The target was a cell wall-binding protein from Dorea formicigenerans, possibly just one domain of it: MKTGAFWIDRKGYLAEADGSIVNCKNSWYYMKSNQKWYYFDENGSFVADKIINLDSVEYYLSYNGEL

The starting binder was a 126-residue nanobody: QVQLQESGGGLVQAGGSLRLSCAASGNTSRIILMGWYRQAPGKERELVASILRDGATNYADSVKGRFTISRDNAKNTVYLQMNSLKPEDTAVYYCAALDSYSSRYGGGGEDGYGYWGQGTQVTVSS

Residues are numbered sequentially along each chain, not by an antibody scheme. The site lay mostly on target strands, where Trp28, Tyr30, Trp37 and Tyr59 offered aromatic surfaces, Ile51, Val57 and the nearby Leu67 added aliphatic ones, and Lys32 and Lys36 supplied positive charge. The nanobody met it with all three CDR loops and part of its framework.

Every structure here was predicted, and every verdict on binding was computed from those structures rather than measured. Each mutant was compared with the template, the best design up to that point.

## Mutant 1: position 58

Leucine in place of Asn58, in the binder's CDR2, was predicted to be damaging. The asparagine had rested against the target's Tyr30 and Trp37 and hydrogen-bonded to its Lys32. The mutant could not be placed reliably, so one can only suspect that a branched, nonpolar side chain fitted this spot poorly.

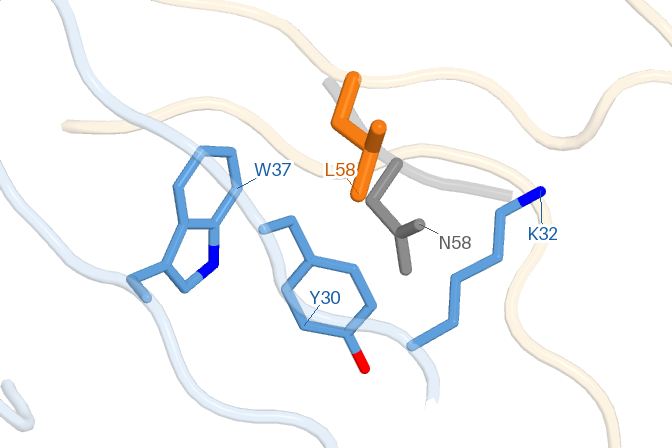
Leucine in place of Asn58 near Tyr30, Lys32 and Trp37, with the old side chain gray, the new one orange and target residues blue. Throughout, dashed lines are the polar contacts of just the one model drawn; the discussion ignores those that don't recur across predictions.

## Mutant 2: position 58

Serine in place of Asn58 was predicted to be tolerated. It still met the target's Tyr30 and Trp37, but the target's Lys32 lost its hydrogen bonds to this position and to the backbone of binder Tyr59. New packing, of binder Leu47 against target Gln35 and binder Leu98 against target Leu67, may have compensated. The template stayed unchanged.

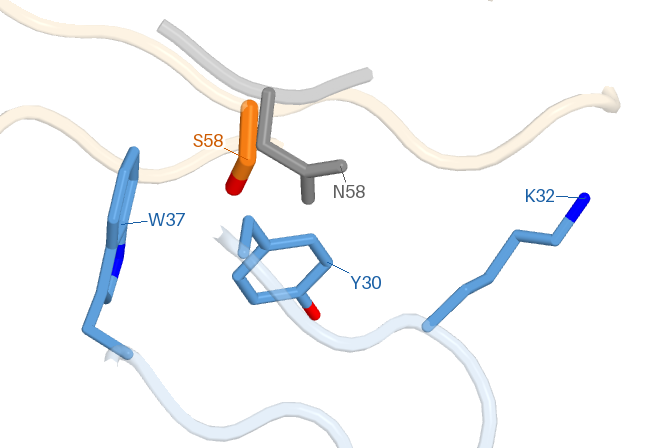
Serine in place of Asn58, with target Tyr30, Lys32 and Trp37.

## Mutant 3: position 53

With lysine in place of Arg53 in CDR2, predicted affinity held steady. Both side chains lay against the target's Val57, probably because each carries a hydrocarbon stem beneath its charge. The template kept arginine.

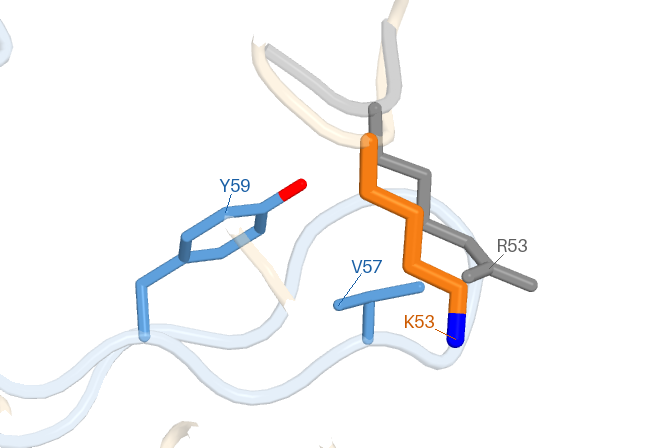
Lysine in place of Arg53, with target Val57 and Tyr59.

## Mutant 4: position 54

Proline in place of Asp54 improved the modelled interface, and this mutant became the template. The aspartate had hydrogen-bonded to the target's Trp28, whereas proline only grazed that residue and the target's Tyr59. Binder Arg104 also left target Ile51. These contacts do not explain the gain, though proline's ring may have steadied CDR2.

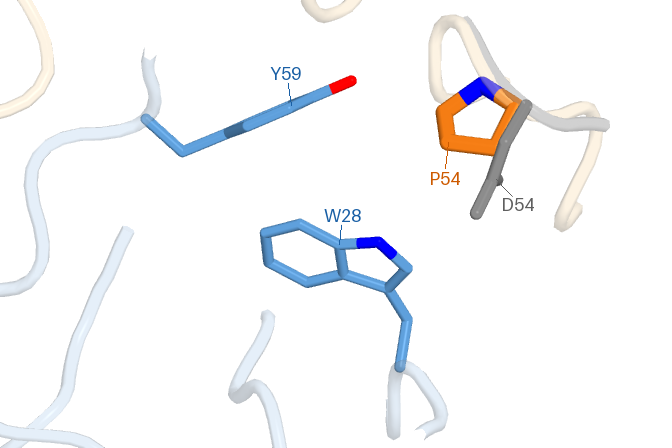
Proline in place of Asp54, with target Trp28 and Tyr59.

## Mutant 5: position 109

Glutamate in place of Gly109, in CDR3, left predicted affinity about level. Glycine had brushed the target's Gln35 and Lys36, and glutamate found no lasting partner, despite a charge that could pair with lysine. Binder Arg104 regained target Ile51, but the swap was not carried forward.

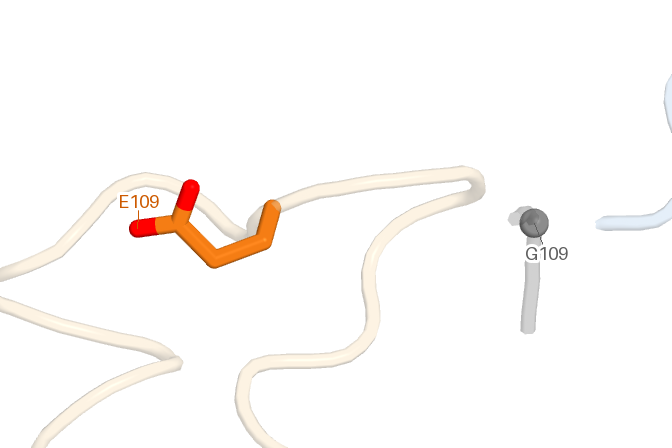
Glutamate in place of Gly109, with the old binder laid onto the new pose and no target residue close enough to draw.

## Mutant 6: position 54

Predicted affinity fell with histidine in place of Pro54. Yet histidine made fuller contact than proline, leaning on the target's Trp28 and hydrogen-bonding to its Tyr59, while binder Leu98 reached target Leu67. As in mutant 4, loop shape may have mattered more here than direct contact.

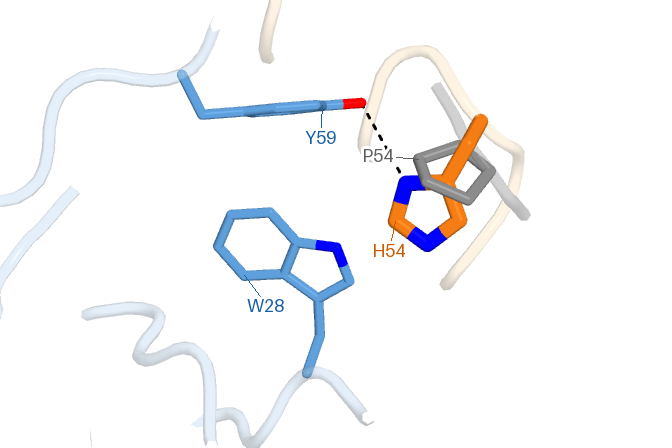
Histidine in place of Pro54, with target Trp28 and Tyr59.

## Mutant 7: positions 58 and 106

Serine in place of Asn58, together with arginine in place of Gly106, was predicted to be advantageous, and both entered the template. Serine preserved the packing against the target's Tyr30 and Trp37. In CDR3, glycine had skimmed the target's Lys36 and Glu66, whereas arginine hydrogen-bonded to the backbone of target Leu67, despite lying near the like-charged Lys36.

Binder Leu47, Leu98 and Arg104 gained packing, while binder Tyr59 and Ser103 lost hydrogen bonds. Serine alone had been neutral on an earlier template, which hints at a role for arginine, but arginine was never tested alone.

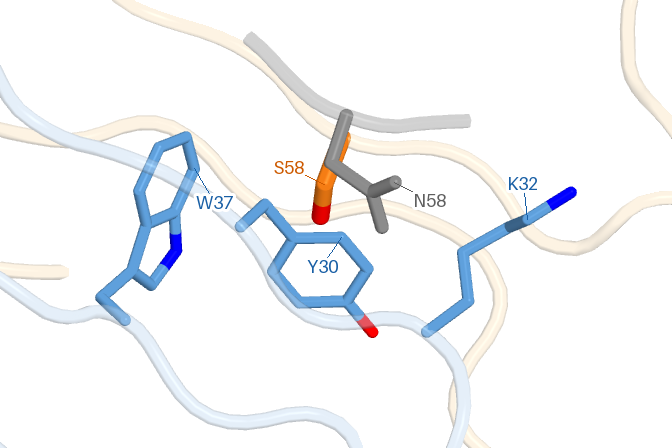
Serine in place of Asn58, with target Tyr30, Lys32 and Trp37.

## Mutant 8: positions 58 and 111

The modelled interface deteriorated with threonine in place of Ser58 and tyrosine in place of Asp111. Threonine met the same target rings, Tyr30 and Trp37, but binder Leu47 lost target Gln35. In CDR3, a faint contact with target Lys36 gave way to an equally faint one with Gln35. The added methyl group, the lost negative charge or both could have been responsible.

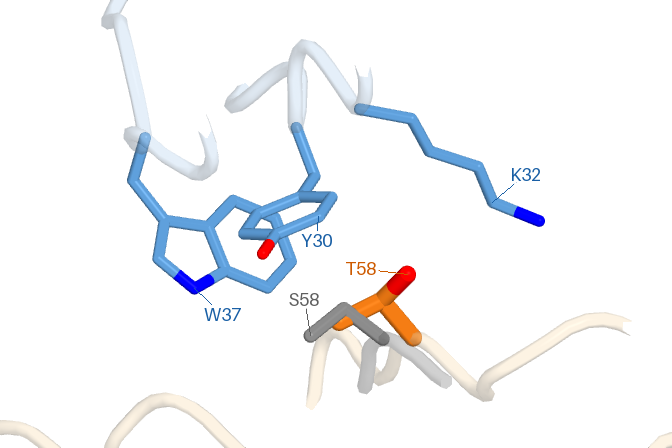
Threonine in place of Ser58, with target Tyr30, Lys32 and Trp37.

## Mutant 9: position 104

Glycine in place of Arg104, in CDR3, was predicted to be tolerated. Arginine's packing against the target's Ile51 and salt bridge with its Glu58 disappeared. Instead, the glycine backbone and binder Ser103 both hydrogen-bonded to the backbone of target Tyr60, perhaps offsetting the loss. Arginine remained in the template.

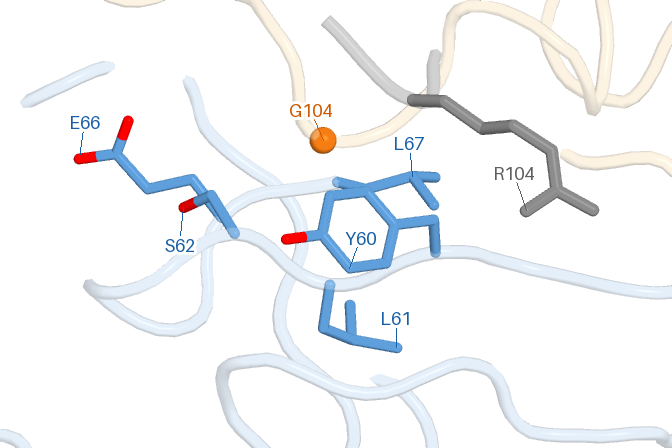
Glycine in place of Arg104, with the old binder laid onto the new pose near target Tyr60, Leu61, Ser62, Glu66 and Leu67.

## Mutant 10: position 52

Phenylalanine in place of Leu52 made predicted affinity fall sharply. This CDR2 leucine had nestled against the target's Trp28 and Trp37, and the mutant had no dependable binding arrangement. Although aromatic rings often pair well, the space here was probably the wrong size or shape for one.

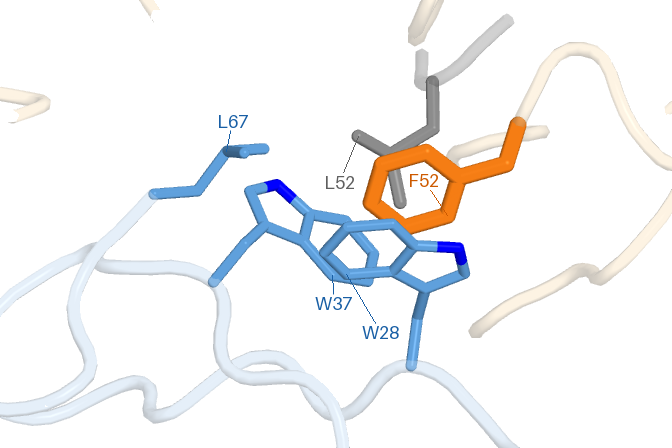
Phenylalanine in place of Leu52, with target Trp28, Trp37 and Leu67.

## Mutant 11: positions 52 and 109

Valine in place of Leu52, combined with tyrosine in place of Gly109, was predicted to be damaging. Valine kept both target tryptophans and added target Tyr59, but its neighbours rearranged. Binder Arg53 left target Val57 for Trp28 and a salt bridge with target Asp55, and binder Ala56 also met Trp28. Tyrosine made no persistent contact where glycine had grazed target Glu66. This mutant alone could not separate the two swaps.

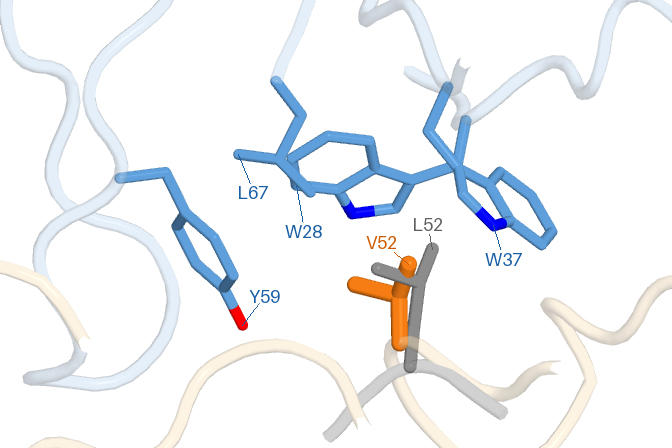
Valine in place of Leu52, with target Trp28, Trp37, Tyr59 and Leu67.

## Mutant 12: positions 52 and 58

With tyrosine in place of Leu52 and lysine in place of Ser58, the modelled interface deteriorated severely. The old residues had together covered the target's Trp28, Tyr30 and Trp37, and the new pair yielded no trustworthy placement. Tyrosine may have repeated phenylalanine's difficulty, while lysine brought length and positive charge near target Lys32. Neither can be blamed individually.

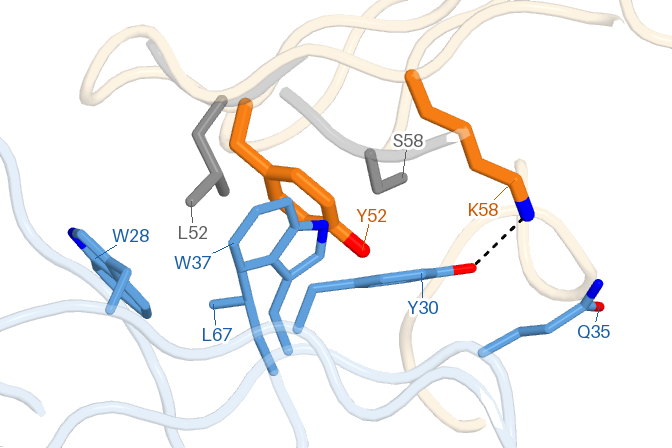
Tyrosine in place of Leu52 and lysine in place of Ser58, with target Trp28, Tyr30, Gln35, Trp37 and Leu67.

## Mutant 13: position 58

Glycine in place of Ser58 made little difference to predicted affinity. Contact with the target's Tyr30 and Trp37 became marginal, binder Leu47 gained a backbone hydrogen bond to target Gln35, and binder Leu98 lost target Leu67. Position 58 apparently needed little side chain at all, though the template retained serine.

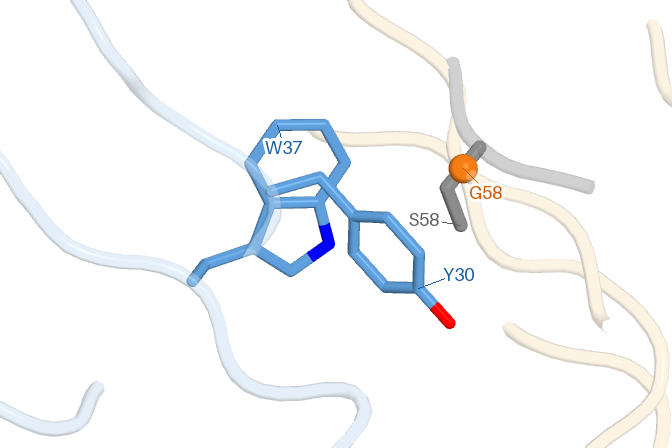
Glycine in place of Ser58, with target Tyr30 and Trp37.

## Mutant 14: positions 54 and 106

Predicted affinity fell with glycine in place of Pro54 and glycine in place of Arg106. Position 54 now only brushed target Tyr59, and position 106 lost its hydrogen bond to the backbone of target Leu67. Binder Asp111 gained a backbone hydrogen bond to target Lys36. The lost bond or looser loops could explain the decline, but the swaps' shares were unresolved.

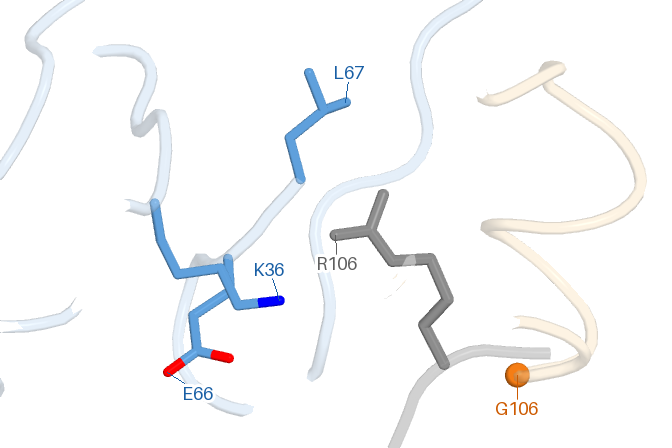
Glycine in place of Arg106, with target Lys36, Glu66 and Leu67.

## Mutant 15: position 32

Valine in place of Ile32, in CDR1, raised predicted affinity and was adopted into the template. Shorter by one carbon, it still sat against the target's Tyr59 and Leu67. Binder Leu33 now reached Leu67 as binder Leu98 lost it, and binder Asp111 gained a backbone hydrogen bond to target Lys36. The smaller side chain may have let the surfaces settle together more comfortably.

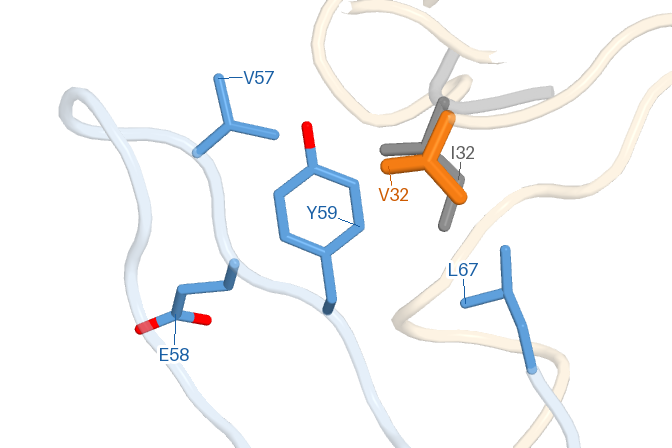
Valine in place of Ile32, with target Val57, Glu58, Tyr59 and Leu67.

## Mutant 16: position 52

Valine in place of Leu52, this time alone, was predicted to be damaging. It again touched the target's Trp28, Trp37 and Tyr59, and binder Arg53 and Ala56 rearranged as in mutant 11. Binder Asp111 lost its bond to target Lys36. Despite having more partners, the shorter side chain probably filled the space beside the tryptophans less well.

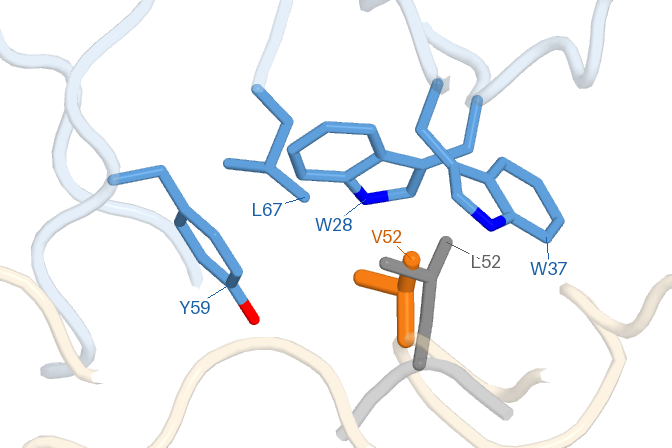
Valine in place of Leu52, with target Trp28, Trp37, Tyr59 and Leu67.

## Mutant 17: position 52

Serine in place of Leu52 sent predicted affinity steeply down. No convincing complex emerged. A small hydroxyl-bearing side chain presumably could not replace leucine's hydrophobic cover over the target's Trp28 and Trp37.

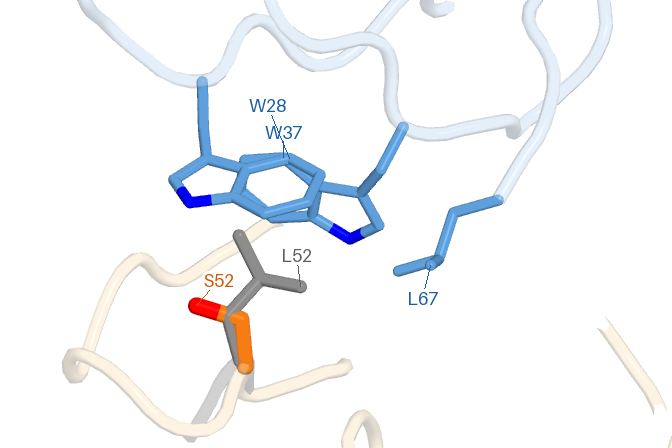
Serine in place of Leu52, with the variant laid onto the earlier design's pose near target Trp28, Trp37 and Leu67.

## Mutant 18: position 58

Tryptophan in place of Ser58 was predicted to be severely damaging. In this template serine packed only against the target's Tyr30, and tryptophan added its Trp37. Binder Leu98 regained target Leu67, but binder Leu47 lost target Gln35. The contacts alone hardly account for so large a drop, though crowding would fit the tolerance for serine and glycine.

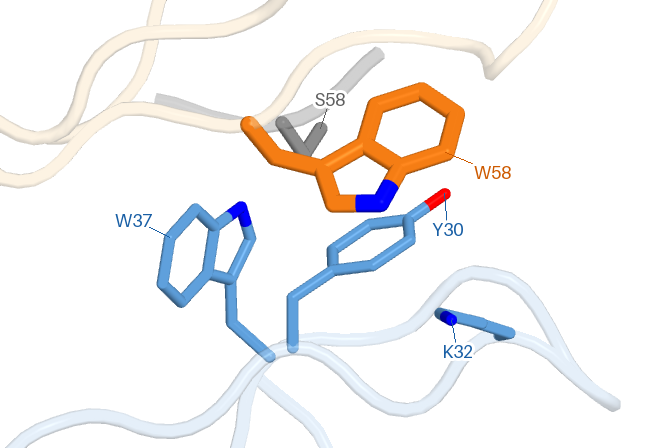
Tryptophan in place of Ser58, with target Tyr30, Lys32 and Trp37.

## Mutant 19: positions 98 and 103

The modelled interface deteriorated greatly with valine in place of Leu98 and phenylalanine in place of Ser103. These CDR3 residues had only lightly touched the target's Leu67 and Tyr60, respectively, and the mutant's position was too uncertain to interpret. Either swap might have disturbed the loop's shape.

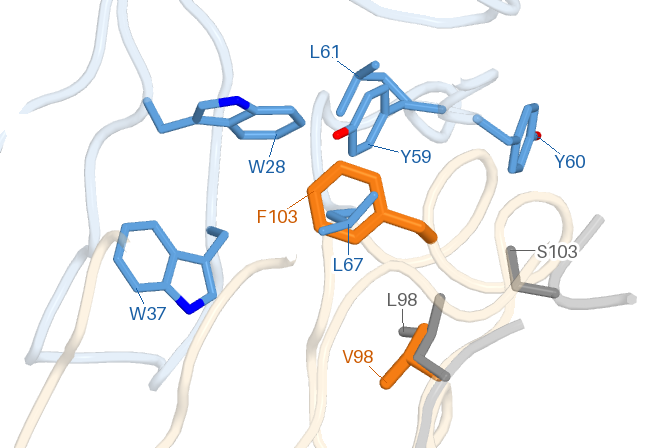
Valine in place of Leu98 and phenylalanine in place of Ser103, with the variant laid onto the earlier design's pose near target Trp28, Trp37, Tyr59, Tyr60 and Leu67.

## The resulting design

The best design overall was mutant 15: QVQLQESGGGLVQAGGSLRLSCAASGNTSRIVLMGWYRQAPGKERELVASILRPGATSYADSVKGRFTISRDNAKNTVYLQMNSLKPEDTAVYYCAALDSYSSRYRGGGEDGYGYWGQGTQVTVSS

It carried valine in place of Ile32, proline in place of Asp54, serine in place of Asn58 and arginine in place of Gly106. Its predicted affinity was far above that of the starting nanobody, although confidence in the modelled interface was only moderate.

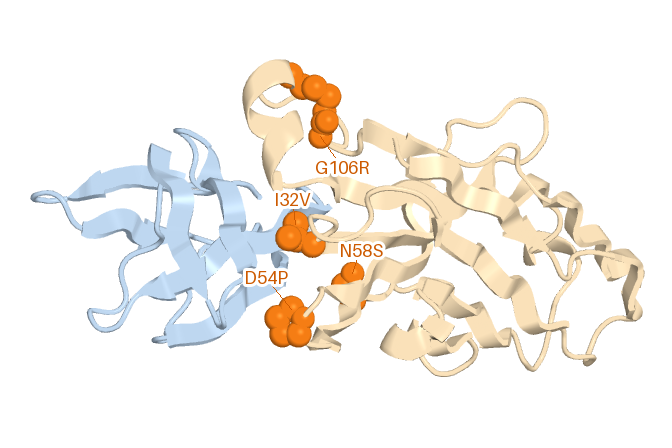
The whole final complex, with the target pale blue, the binder pale orange and side chains that differ from the start as orange spheres.

## What the target wants

The predictions favored a hydrophobic patch of closely matched size. Binder position 52 needed leucine against the target's Trp28 and Trp37, since smaller, polar and aromatic replacements all fared worse. Valine was preferred to isoleucine at binder position 32, beside target Tyr59 and Leu67. Position 58, facing target Tyr30, accepted asparagine, serine or glycine, and position 54 did best with proline. Lysine could stand in for arginine at 53, and glycine for arginine at 104. Arginine at 106 belonged to a favorable pair, but its own contribution remained uncertain.

Several untested binder residues completed the modelled interface. Leu33 and Ala56 lay against target Trp37, with Ser50 hydrogen-bonding to it, and Leu47 covered target Tyr30 and Gln35. Asp61 formed a salt bridge with target Lys32, and Ser100 hydrogen-bonded to the backbone of target Glu58 and Tyr60.

The predictions argued against resizing binder Leu52, placing bulky hydrophobic residues at 58, or changing 98 and 103 together to valine and phenylalanine. They also warned against judging a swap by its new contacts alone, because several mutants touched more of the target and still lost predicted affinity.